# Side-chain substitutions in a minibinder against endonuclease III

This site on bacterial endonuclease III, a DNA repair enzyme, poses a mixed chemical problem. Basic and polar groups lie beside small hydrophobic patches, so a binder has to cover nonpolar surface while finding partners for the polar groups it takes out of water. The binder here is a 76-residue minibinder. Every structure and binding effect described is computed, not measured.

Target sequence: MPTKTRKATKRKAAPDVHHIIRVMTDLYGPFEEEPRLDAAHEITFTILSQHTSDTNSSRAYHLLMDKFGTLEAVAAGDVAEIEMAIAPGGLARIKAPRIKQVLSMILELNGSMDLSFLRELPLSDAKAWLRQLPGIGPKSAGIILSFALGMPAMAIDTHIHRVSKRLALIGPKVSADKAHDILEEAVEPDQVYPFHLAFITHGRQVCKSQRPLCGECVVGEECPSREEMMAPAKPTKASAKKAPGATAKGRTKKTARLPHSVAITE

Starting binder: MNLLKKYGFKDDFEFEKFAYNVLIDEEGDIIVDEWDDEKWIKLFIFLIKYYIENGKDKYAIRDLKKIYDKLKELLQ

Predicted structure:
Amino acid sequence: MPTKTRKATKRKAAPDVHHIIRVMTDLYGPFEEEPRLDAAHEITFTILSQHTSDTNSSRAYHLLMDKFGTLEAVAAGDVAEIEMAIAPGGLARIKAPRIKQVLSMILELNGSMDLSFLRELPLSDAKAWLRQLPGIGPKSAGIILSFALGMPAMAIDTHIHRVSKRLALIGPKVSADKAHDILEEAVEPDQVYPFHLAFITHGRQVCKSQRPLCGECVVGEECPSREEMMAPAKPTKASAKKAPGATAKGRTKKTARLPHSVAITE
Amino acid sequence: MNLLKKYGFKDDFEFEKFAYNVLIDEEGDIIVDEWDDEKWIKLFIFLIKYYIENGKDKYAIRDLKKIYDKLKELLQ
Repeated sequence: MPTKTRKATKRKAAPDVHHIIRVMTDLYGPFEEEPRLDAAHEITFTILSQHTSDTNSSRAYHLLMDKFGTLEAVAAGDVAEIEMAIAPGGLARIKAPRIKQVLSMILELNGSMDLSFLRELPLSDAKAWLRQLPGIGPKSAGIILSFALGMPAMAIDTHIHRVSKRLALIGPKVSADKAHDILEEAVEPDQVYPFHLAFITHGRQVCKSQRPLCGECVVGEECPSREEMMAPAKPTKASAKKAPGATAKGRTKKTARLPHSVAITE
Repeated sequence: MNLLKKYGFKDDFEFEKFAYNVLIDEEGDIIVDEWDDEKWIKLFIFLIKYYIENGKDKYAIRDLKKIYDKLKELLQ
């Protein structure tokens, strides 16, 4: 009687994440801390940064602040005037009402634009408070808590998600949202900031989405995905499935064909 | 007839929303580099070219030119 042959899928064990952070920091760092916005300004900047370049978002932010002077003035401002100010950033027609809505909600919930009280909350409570704001998801909440408030909050972007999956620091089917909690638990609090910067830098320069430069990878000998990524570029069925089933990027080829496919709300 | 309407976009703004949302990720990176459907790549090159030539939002045109160049590279 023939028995079903069991396919063995074999990968190296996940490397120690703190060793990876150290090696990458030695190569890409030291990471100089950038000038810190307070939390309400960081929230505004984060909305402006969505689905646009760093150059566009920085320009839009400075134009907004030049025109209004304060976030209280932005919250009280005419949406059309906000939209005109941030137009160079892209998607101003969506972002302007969102910024006004969020800033108004902060004033309603907190009574001021000073959100420093979040620093005194447990990390999970601080995240929950920010996540109630429209357009503030797990990544945005992590950025605000980390960059504005100095808290050890994980922020998982597409580069960190990809590098973490390839290094087997998270499971192959773990979403970016789920990865926030997993990696936050795995990474020591004082290493969260260098983890973020190192993995983004590595993902942009070496561990690229297409044709990763594994021959130049500083942790290539420890990487569980090295052999798979360096294999000849013949597409697998995963490449074909990825295009039609690309739920991670919010579109399929069917929904991308239709104007009601994935859109920024409103 | 407006070419964007022929392909199911209500107006220029609906095409802008689609382009920013599905062709640029939240980090500002163009995400079409994993597309492998040449028919869809050619379609969006065509629609983006139409928008660049006929659209009114100069900032959307600026950004769509970058996407256009990336899509053209994928066909090479």

Each mutant is made from the baseline, the best design so far, and compared with it. Substitutions are always in the binder.

## The binder's acidic loop and helix 4

D33->T changes a loop aspartate that has no lasting contact with the target. The predicted interaction keeps about the strength of the baseline, which stays in place. T33 grazes target Q210, and as the binder shifts, its N21 settles against target H51 while its I24 loses both packing and a backbone hydrogen bond there. The charge at position 33 appears dispensable.

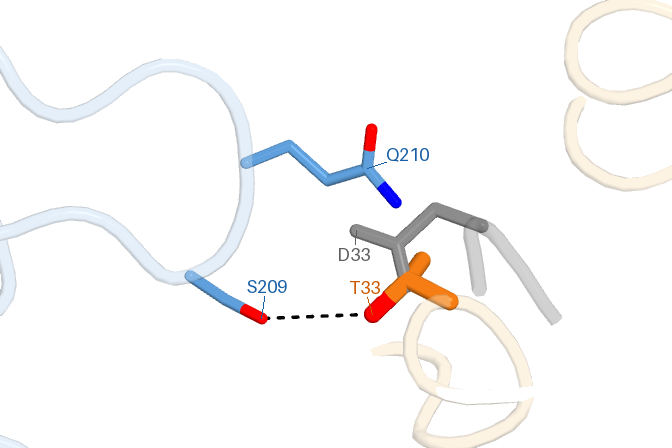
D33->T, with the old side chain in gray, the new one in orange, and target S209 and Q210 in blue. Only one of the repeated predictions is pictured each time, with dashes for its possible hydrogen bonds; the text counts only contacts that most of the models share.

Y59->I and R62->F both alter helix 4. Binder Y59 rests on target A87 and P88, while R62 hydrogen-bonds to target N56 and the P88 backbone, despite the nearby positive charge of target R59. We'd expect this mutant to bind far more weakly than the baseline, and it is dropped. No reliable bound arrangement emerges. Phenylalanine cannot make arginine's hydrogen bonds and isoleucine offers proline no flat ring, so either could be responsible.

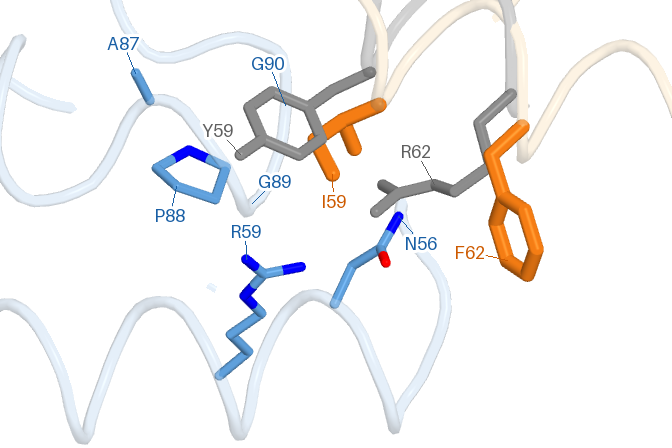
Y59->I and R62->F beside target N56, R59, A87 and P88.

E34->D shortens a loop acid that brushes target S209 and Q210. The computed binding call is essentially no change, and the baseline stands. In a shifted pose, D34 lightly touches target S239 and binder N21 meets target H51. A contact this marginal probably puts little demand on side-chain length.

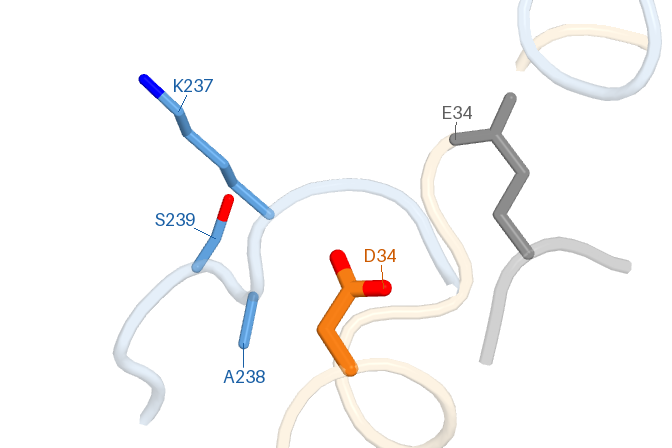
E34->D near target K237, A238 and S239, with the old binder laid onto the new pose.

E27->F replaces a loop glutamate that forms a salt bridge with target K139 and lies against the like-charged target D157. With it, Y59->L replaces the ring on target A87 and P88. The modelled interaction loses a great deal of strength against the baseline, so neither is kept. The binder cannot be placed with confidence. A hydrophobic ring plausibly suits the charged pair poorly, though losing the aromatic at position 59 may matter as much.

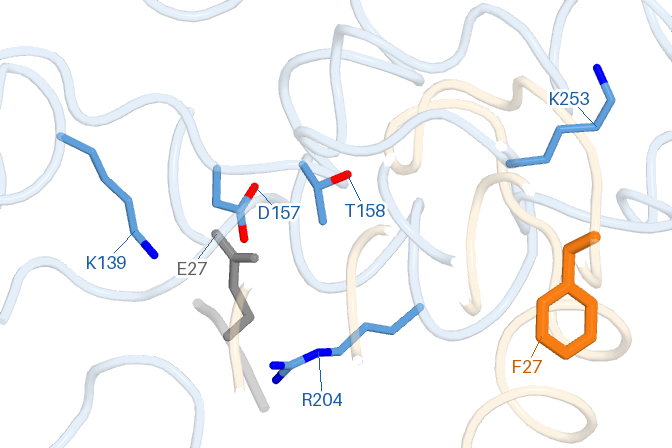
E27->F laid onto the earlier design's pose, among target K139, D157, T158 and R204.

Y7->S removes a helix 1 ring with no steady target partner, and G28->Q adds a side chain where the loop skims target T52 and S53. We'd expect much weaker binding than the baseline's, and the mutant is set aside. There is no trustworthy pose to inspect. Glycine may allow a close approach or a particular turn, or Y7 may support the binder's own fold.

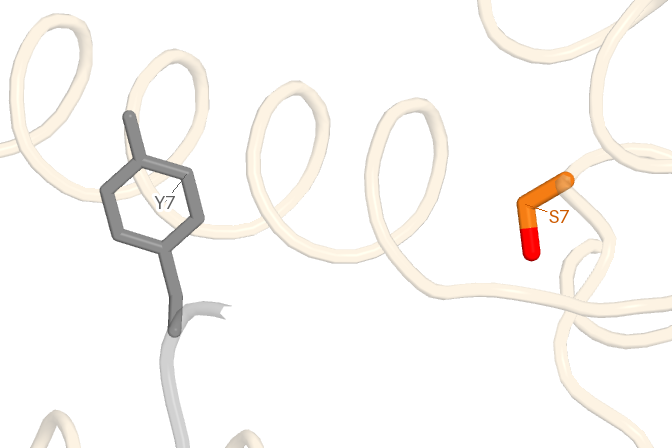
Y7->S laid onto the earlier design's pose, with no target residue near enough to draw.

## Helix 3 and the surroundings of target H51

F44->V shrinks a helix 3 residue that makes no persistent target contact. The predicted binding call is a gain, and this mutant becomes the baseline. V44 has no steady target contact either, but the pose moves and binder N21 comes to rest on target H51. That contact also appears in the neutral mutants above, so it does not explain the gain. An indirect effect through the binder's internal packing is possible.

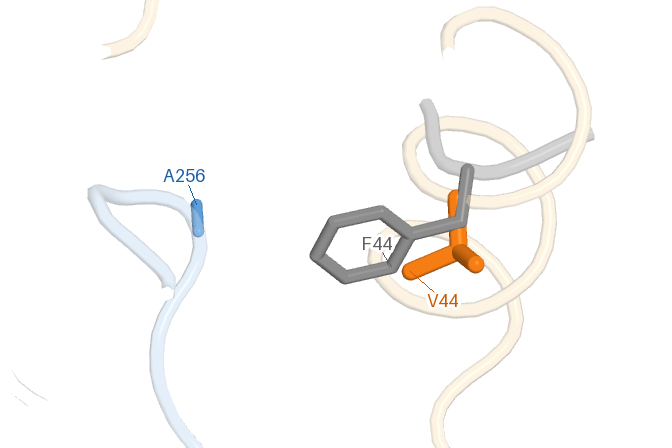
F44->V, shown with target A256.

E26->D and E27->D shorten neighbouring loop acids. In this baseline both form salt bridges with target K139, and E27 also lies against target D157. The computed interaction holds roughly the baseline's strength, and the glutamates stay. The binder shifts and neither aspartate keeps its salt bridge: D26 grazes target S49 and H51, and D27 grazes target D54, D157 and T158. Retaining negative charge here may matter more than an exact pairing.

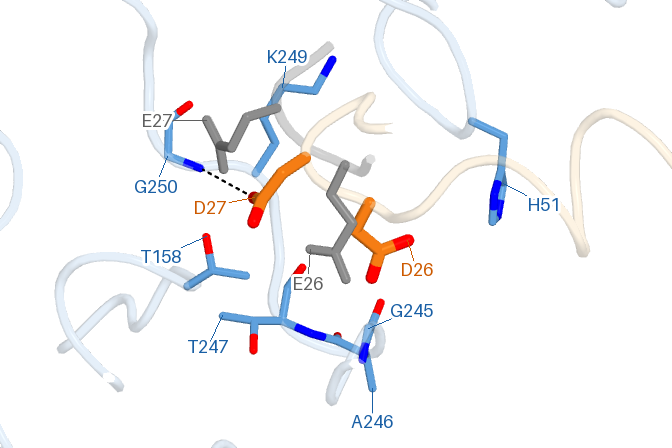
E26->D and E27->D, with target residues including H51, T158 and K249.

N21->E changes a helix 2 residue lying against target H51 and T265, while W35->I changes a loop residue with no regular target contact. We'd expect stronger binding than the baseline's, and both substitutions are carried forward. In the adjusted pose E21 still rests on target H51, and I35 finds no steady partner. A longer, acidic side chain may suit the histidine and this generally basic site, but no new salt bridge appears, and the gain could equally come from position 35.

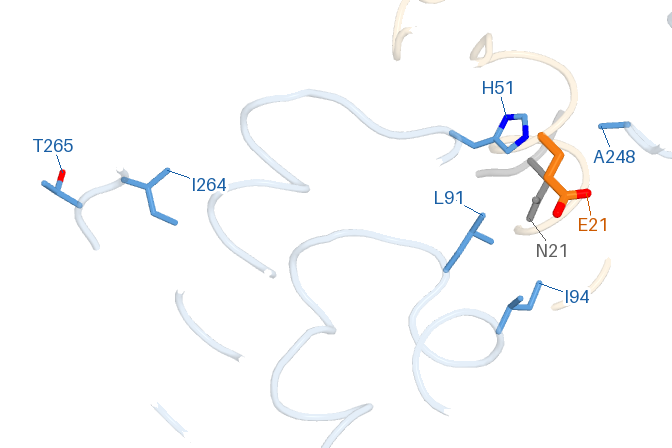
N21->E near target H51, L91, I94 and T265.

G28->Y puts a large ring where glycine just reaches target T52 and S53, and D63->A removes a helix 4 carboxylate that hydrogen-bonds to target N56. The modelled binding call is a large loss, leaving the baseline as it is. No dependable pose is found. As with glutamine, there may be too little room at position 28, although the missing hydrogen bond is another candidate.

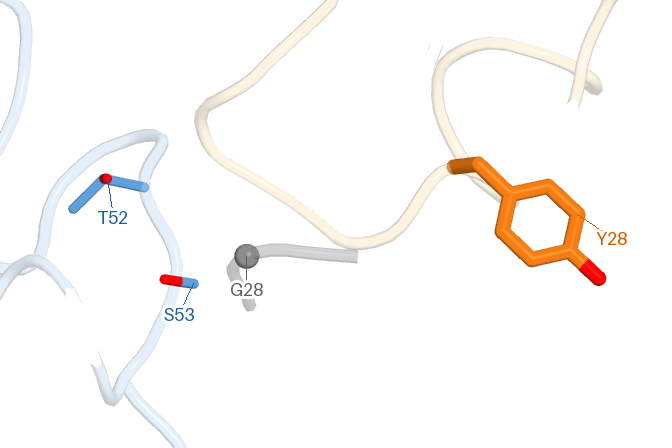
G28->Y laid onto the earlier design's pose, beside target T52 and S53.

## Helix 2 and the target's C-terminal tail

F18->W enlarges a helix 2 ring and D36->K reverses a loop charge; neither old residue consistently touches the target in this baseline. The predicted interaction gains strength, and the pair forms the new baseline. The binder repositions, with W18 against target P259, K36 brushing target Q210, and binder E27 adding a hydrogen bond to target T158. The broad indole is a plausible partner for proline's ring, though its contribution cannot be separated from the lysine's.

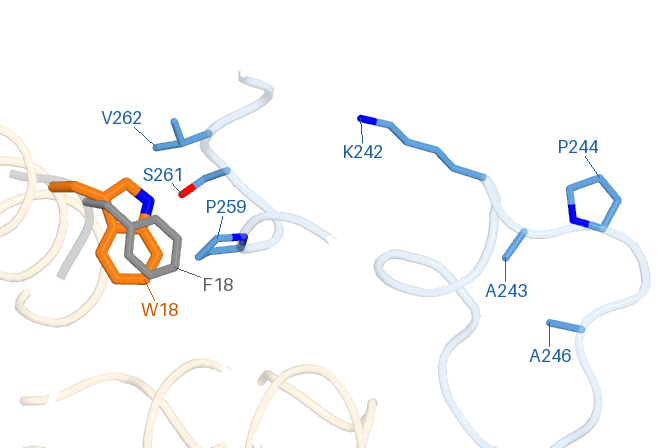
F18->W, with target residues including P244, P259 and V262.

G8->V fills out a loop position with no settled target contact, and Y20->W enlarges the helix 2 ring lying on target G90 and L91. We'd expect this mutant to bind more weakly than the baseline, so it is not kept. In the shifted pose V8 meets target V262, W20 retains the old packing and adds a backbone hydrogen bond to target H51, and binder E21 reaches target L91. These added contacts do not account for the loss. Strain in a loop deprived of its glycine is one possibility.

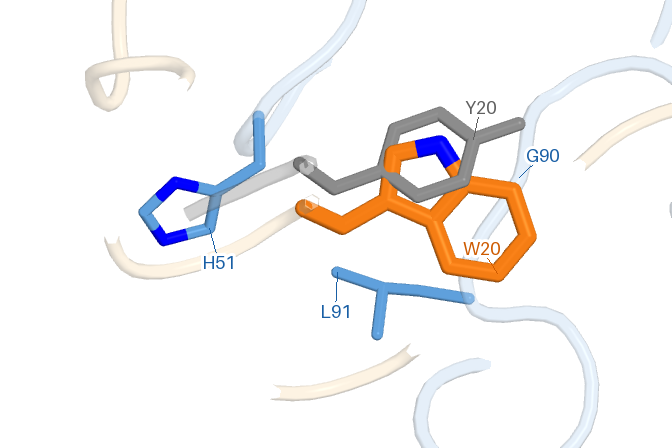
Y20->W beside target H51, G90 and L91.

G8->L changes the same unengaged glycine, alongside L43->W at a helix 3 residue that only skims target L258. The computed binding call is a loss, and the baseline stands. The pose changes, W43 sits against target L258, and L8 grazes target R257. Extra contact again brings no predicted benefit. Both position 8 mutants are consistent with a loop that prefers glycine, but each also introduces a bulky tryptophan.

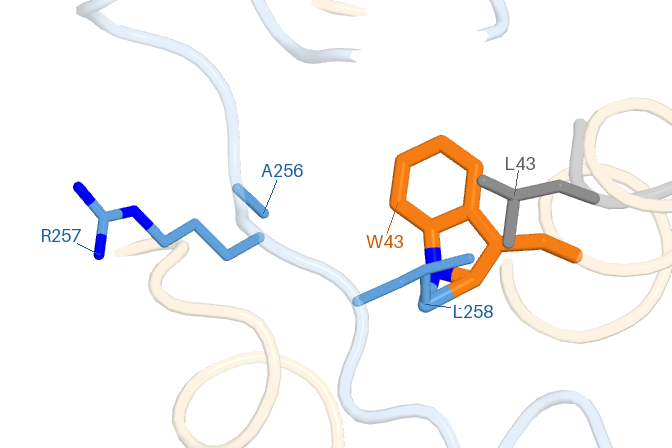
L43->W beside target A256, R257 and L258.

## The surface around target H51, N56 and P88

E21->D shortens the acid resting on target H51, and E26->A trims one that now lightly touches target S49, Q50, H51 and K139. The modelled interaction is far weaker than the baseline's, and the mutant is dropped. D21 hydrogen-bonds to target H51, while A26 has no stable partner. As the binder moves, its Y20 leaves target G90, its I24 loses the backbone hydrogen bond to target H51, and its E27 loses the salt bridge to target K139. The new bond may come at the price of a poorer overall fit, and the missing charge at position 26 could contribute.

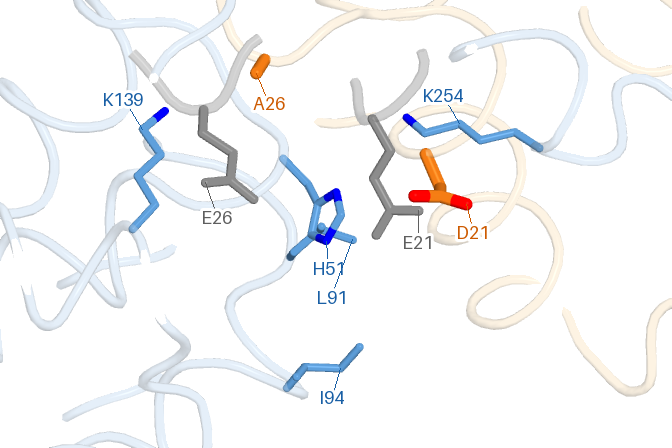
E21->D and E26->A near target H51, L91, I94 and K139.

E21->D, again at the contact with target H51, is paired with R62->A, which removes the side chain bonded to target N56 and the P88 backbone. We'd expect binding far below the baseline's, and neither substitution is kept. The binder has no convincing placement. Each position has already figured in a large predicted loss, so shorter reach and lost hydrogen bonds are both reasonable suspects.

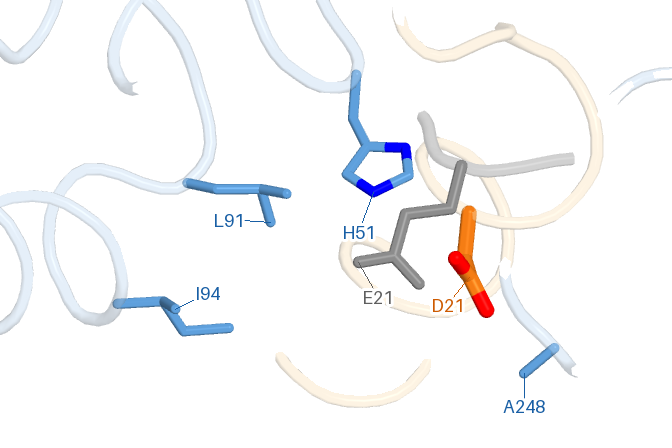
E21->D, shown with target H51, L91 and I94.

L43->A cuts back the leucine that brushes target L258, and R62->L makes the partner of target N56 and P88 nonpolar. The predicted binding call is a loss, so the baseline is retained. Neither new residue holds a target contact, although the shifted binder lays Y7 on target P259. Taken together, the position 62 mutants suggest that arginine's hydrogen bonds outweigh its repulsion from target R59, though it is never changed alone.

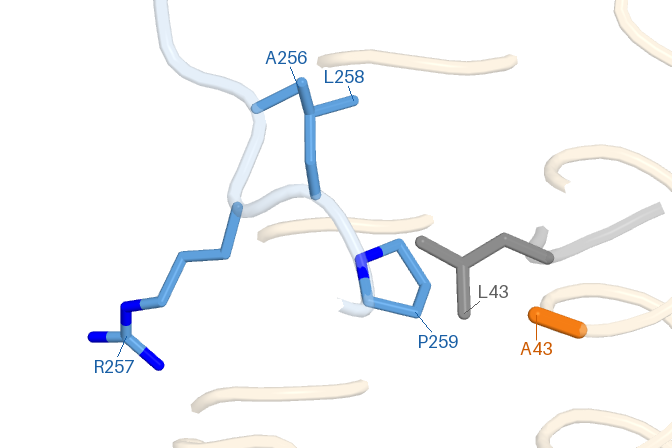
L43->A near target A256, R257, L258 and P259.

F13->L replaces the helix 2 ring that covers target R93 and I94, and E21->R reverses the charge against target H51. The computed interaction loses much of the baseline's strength, and the mutant is set aside. In the new pose L13 touches only target R93. R21 stays on target H51 and hydrogen-bonds to the backbone of target E266, while binder E27 loses its bond to target T158. Reduced hydrophobic cover and added positive charge at a basic site could both be costly.

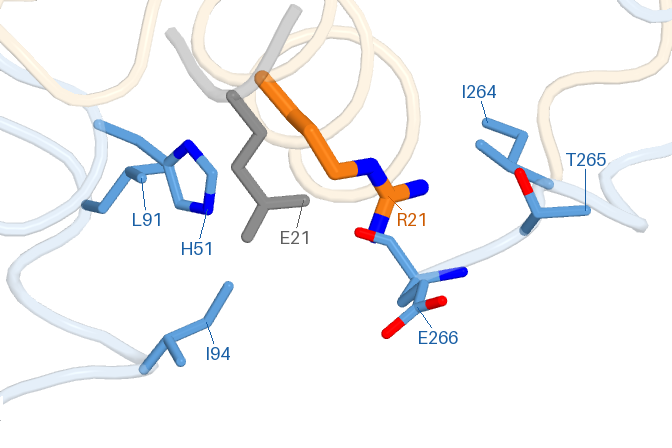
E21->R, with target residues including H51, L91, I94 and E266.

E34->D shortens a residue that now lies against target S209 and Q210 and hydrogen-bonds to the serine. Y59->F takes the hydroxyl off the binder's ring on target A87 and P88. We'd expect binding on par with the baseline's, and the baseline stays. Despite a shift, D34 keeps the bond to target S209 and the packing against Q210, F59 keeps tyrosine's contacts, and binder E27 gains a backbone hydrogen bond to target R204. Read alongside the isoleucine and leucine mutants, this suggests that the ring at position 59 matters more than its hydroxyl.

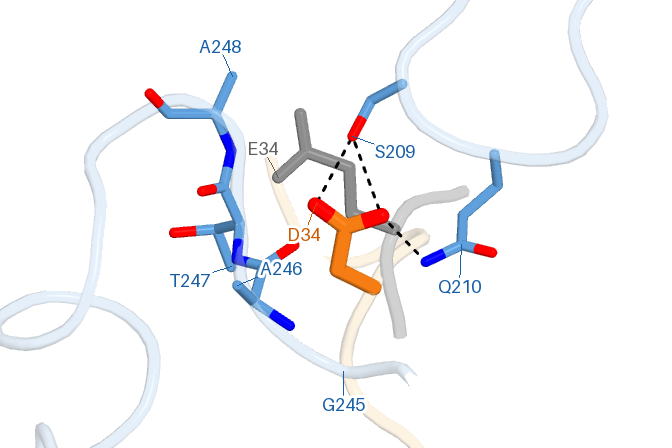
E34->D, with target residues including S209 and Q210.

## The whole interface

The best design carries F44->V, N21->E, W35->I, F18->W and D36->K. It is predicted to bind far better than the starting binder, and its interface is modelled with confidence.

Final binder: MNLLKKYGFKDDFEFEKWAYEVLIDEEGDIIVDEIKDEKWIKLVIFLIKYYIENGKDKYAIRDLKKIYDKLKELLQ

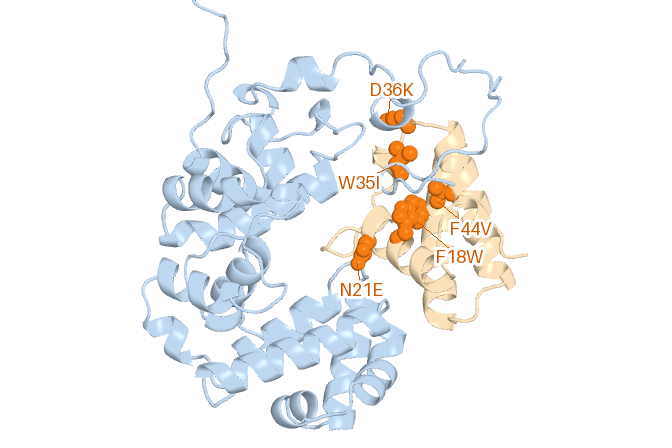
The final complex, with the target in pale blue, the binder in pale orange, and side chains that differ from the start as orange spheres.

The predictions favor aromatic side chains over the target's nonpolar patches: binder F13 on target R93 and I94, Y20 on target G90 and L91, F9 and W18 on target P259, and tyrosine or phenylalanine at position 59 on target A87 and P88. Away from the interface, they prefer valine to phenylalanine at position 44, the only gain traceable to a single substitution.

For the polar surface, they favor glutamate at binder position 21, which joins I24 against target H51, and R62 and D63 as hydrogen-bonding partners for target N56. An acidic binder loop complements the basic groups, with E27 facing target K139 and T158, and the untested D29 facing target H159 and R204. Aspartate is tolerated at positions 26, 27 and 34, as is threonine at 33.

The cautions all rest on paired substitutions. Predicted binding falls in mutants that replace binder G8 or G28, put nonpolar residues at 26, 27, 62 or 63, remove the ring at 13 or 59, or shorten or reverse the acid at 21. Tryptophan at 20 or 43 adds contact in mutants that nonetheless fare worse, so the predictions favor preserving the loop glycines and polar partners over simply covering more of the target.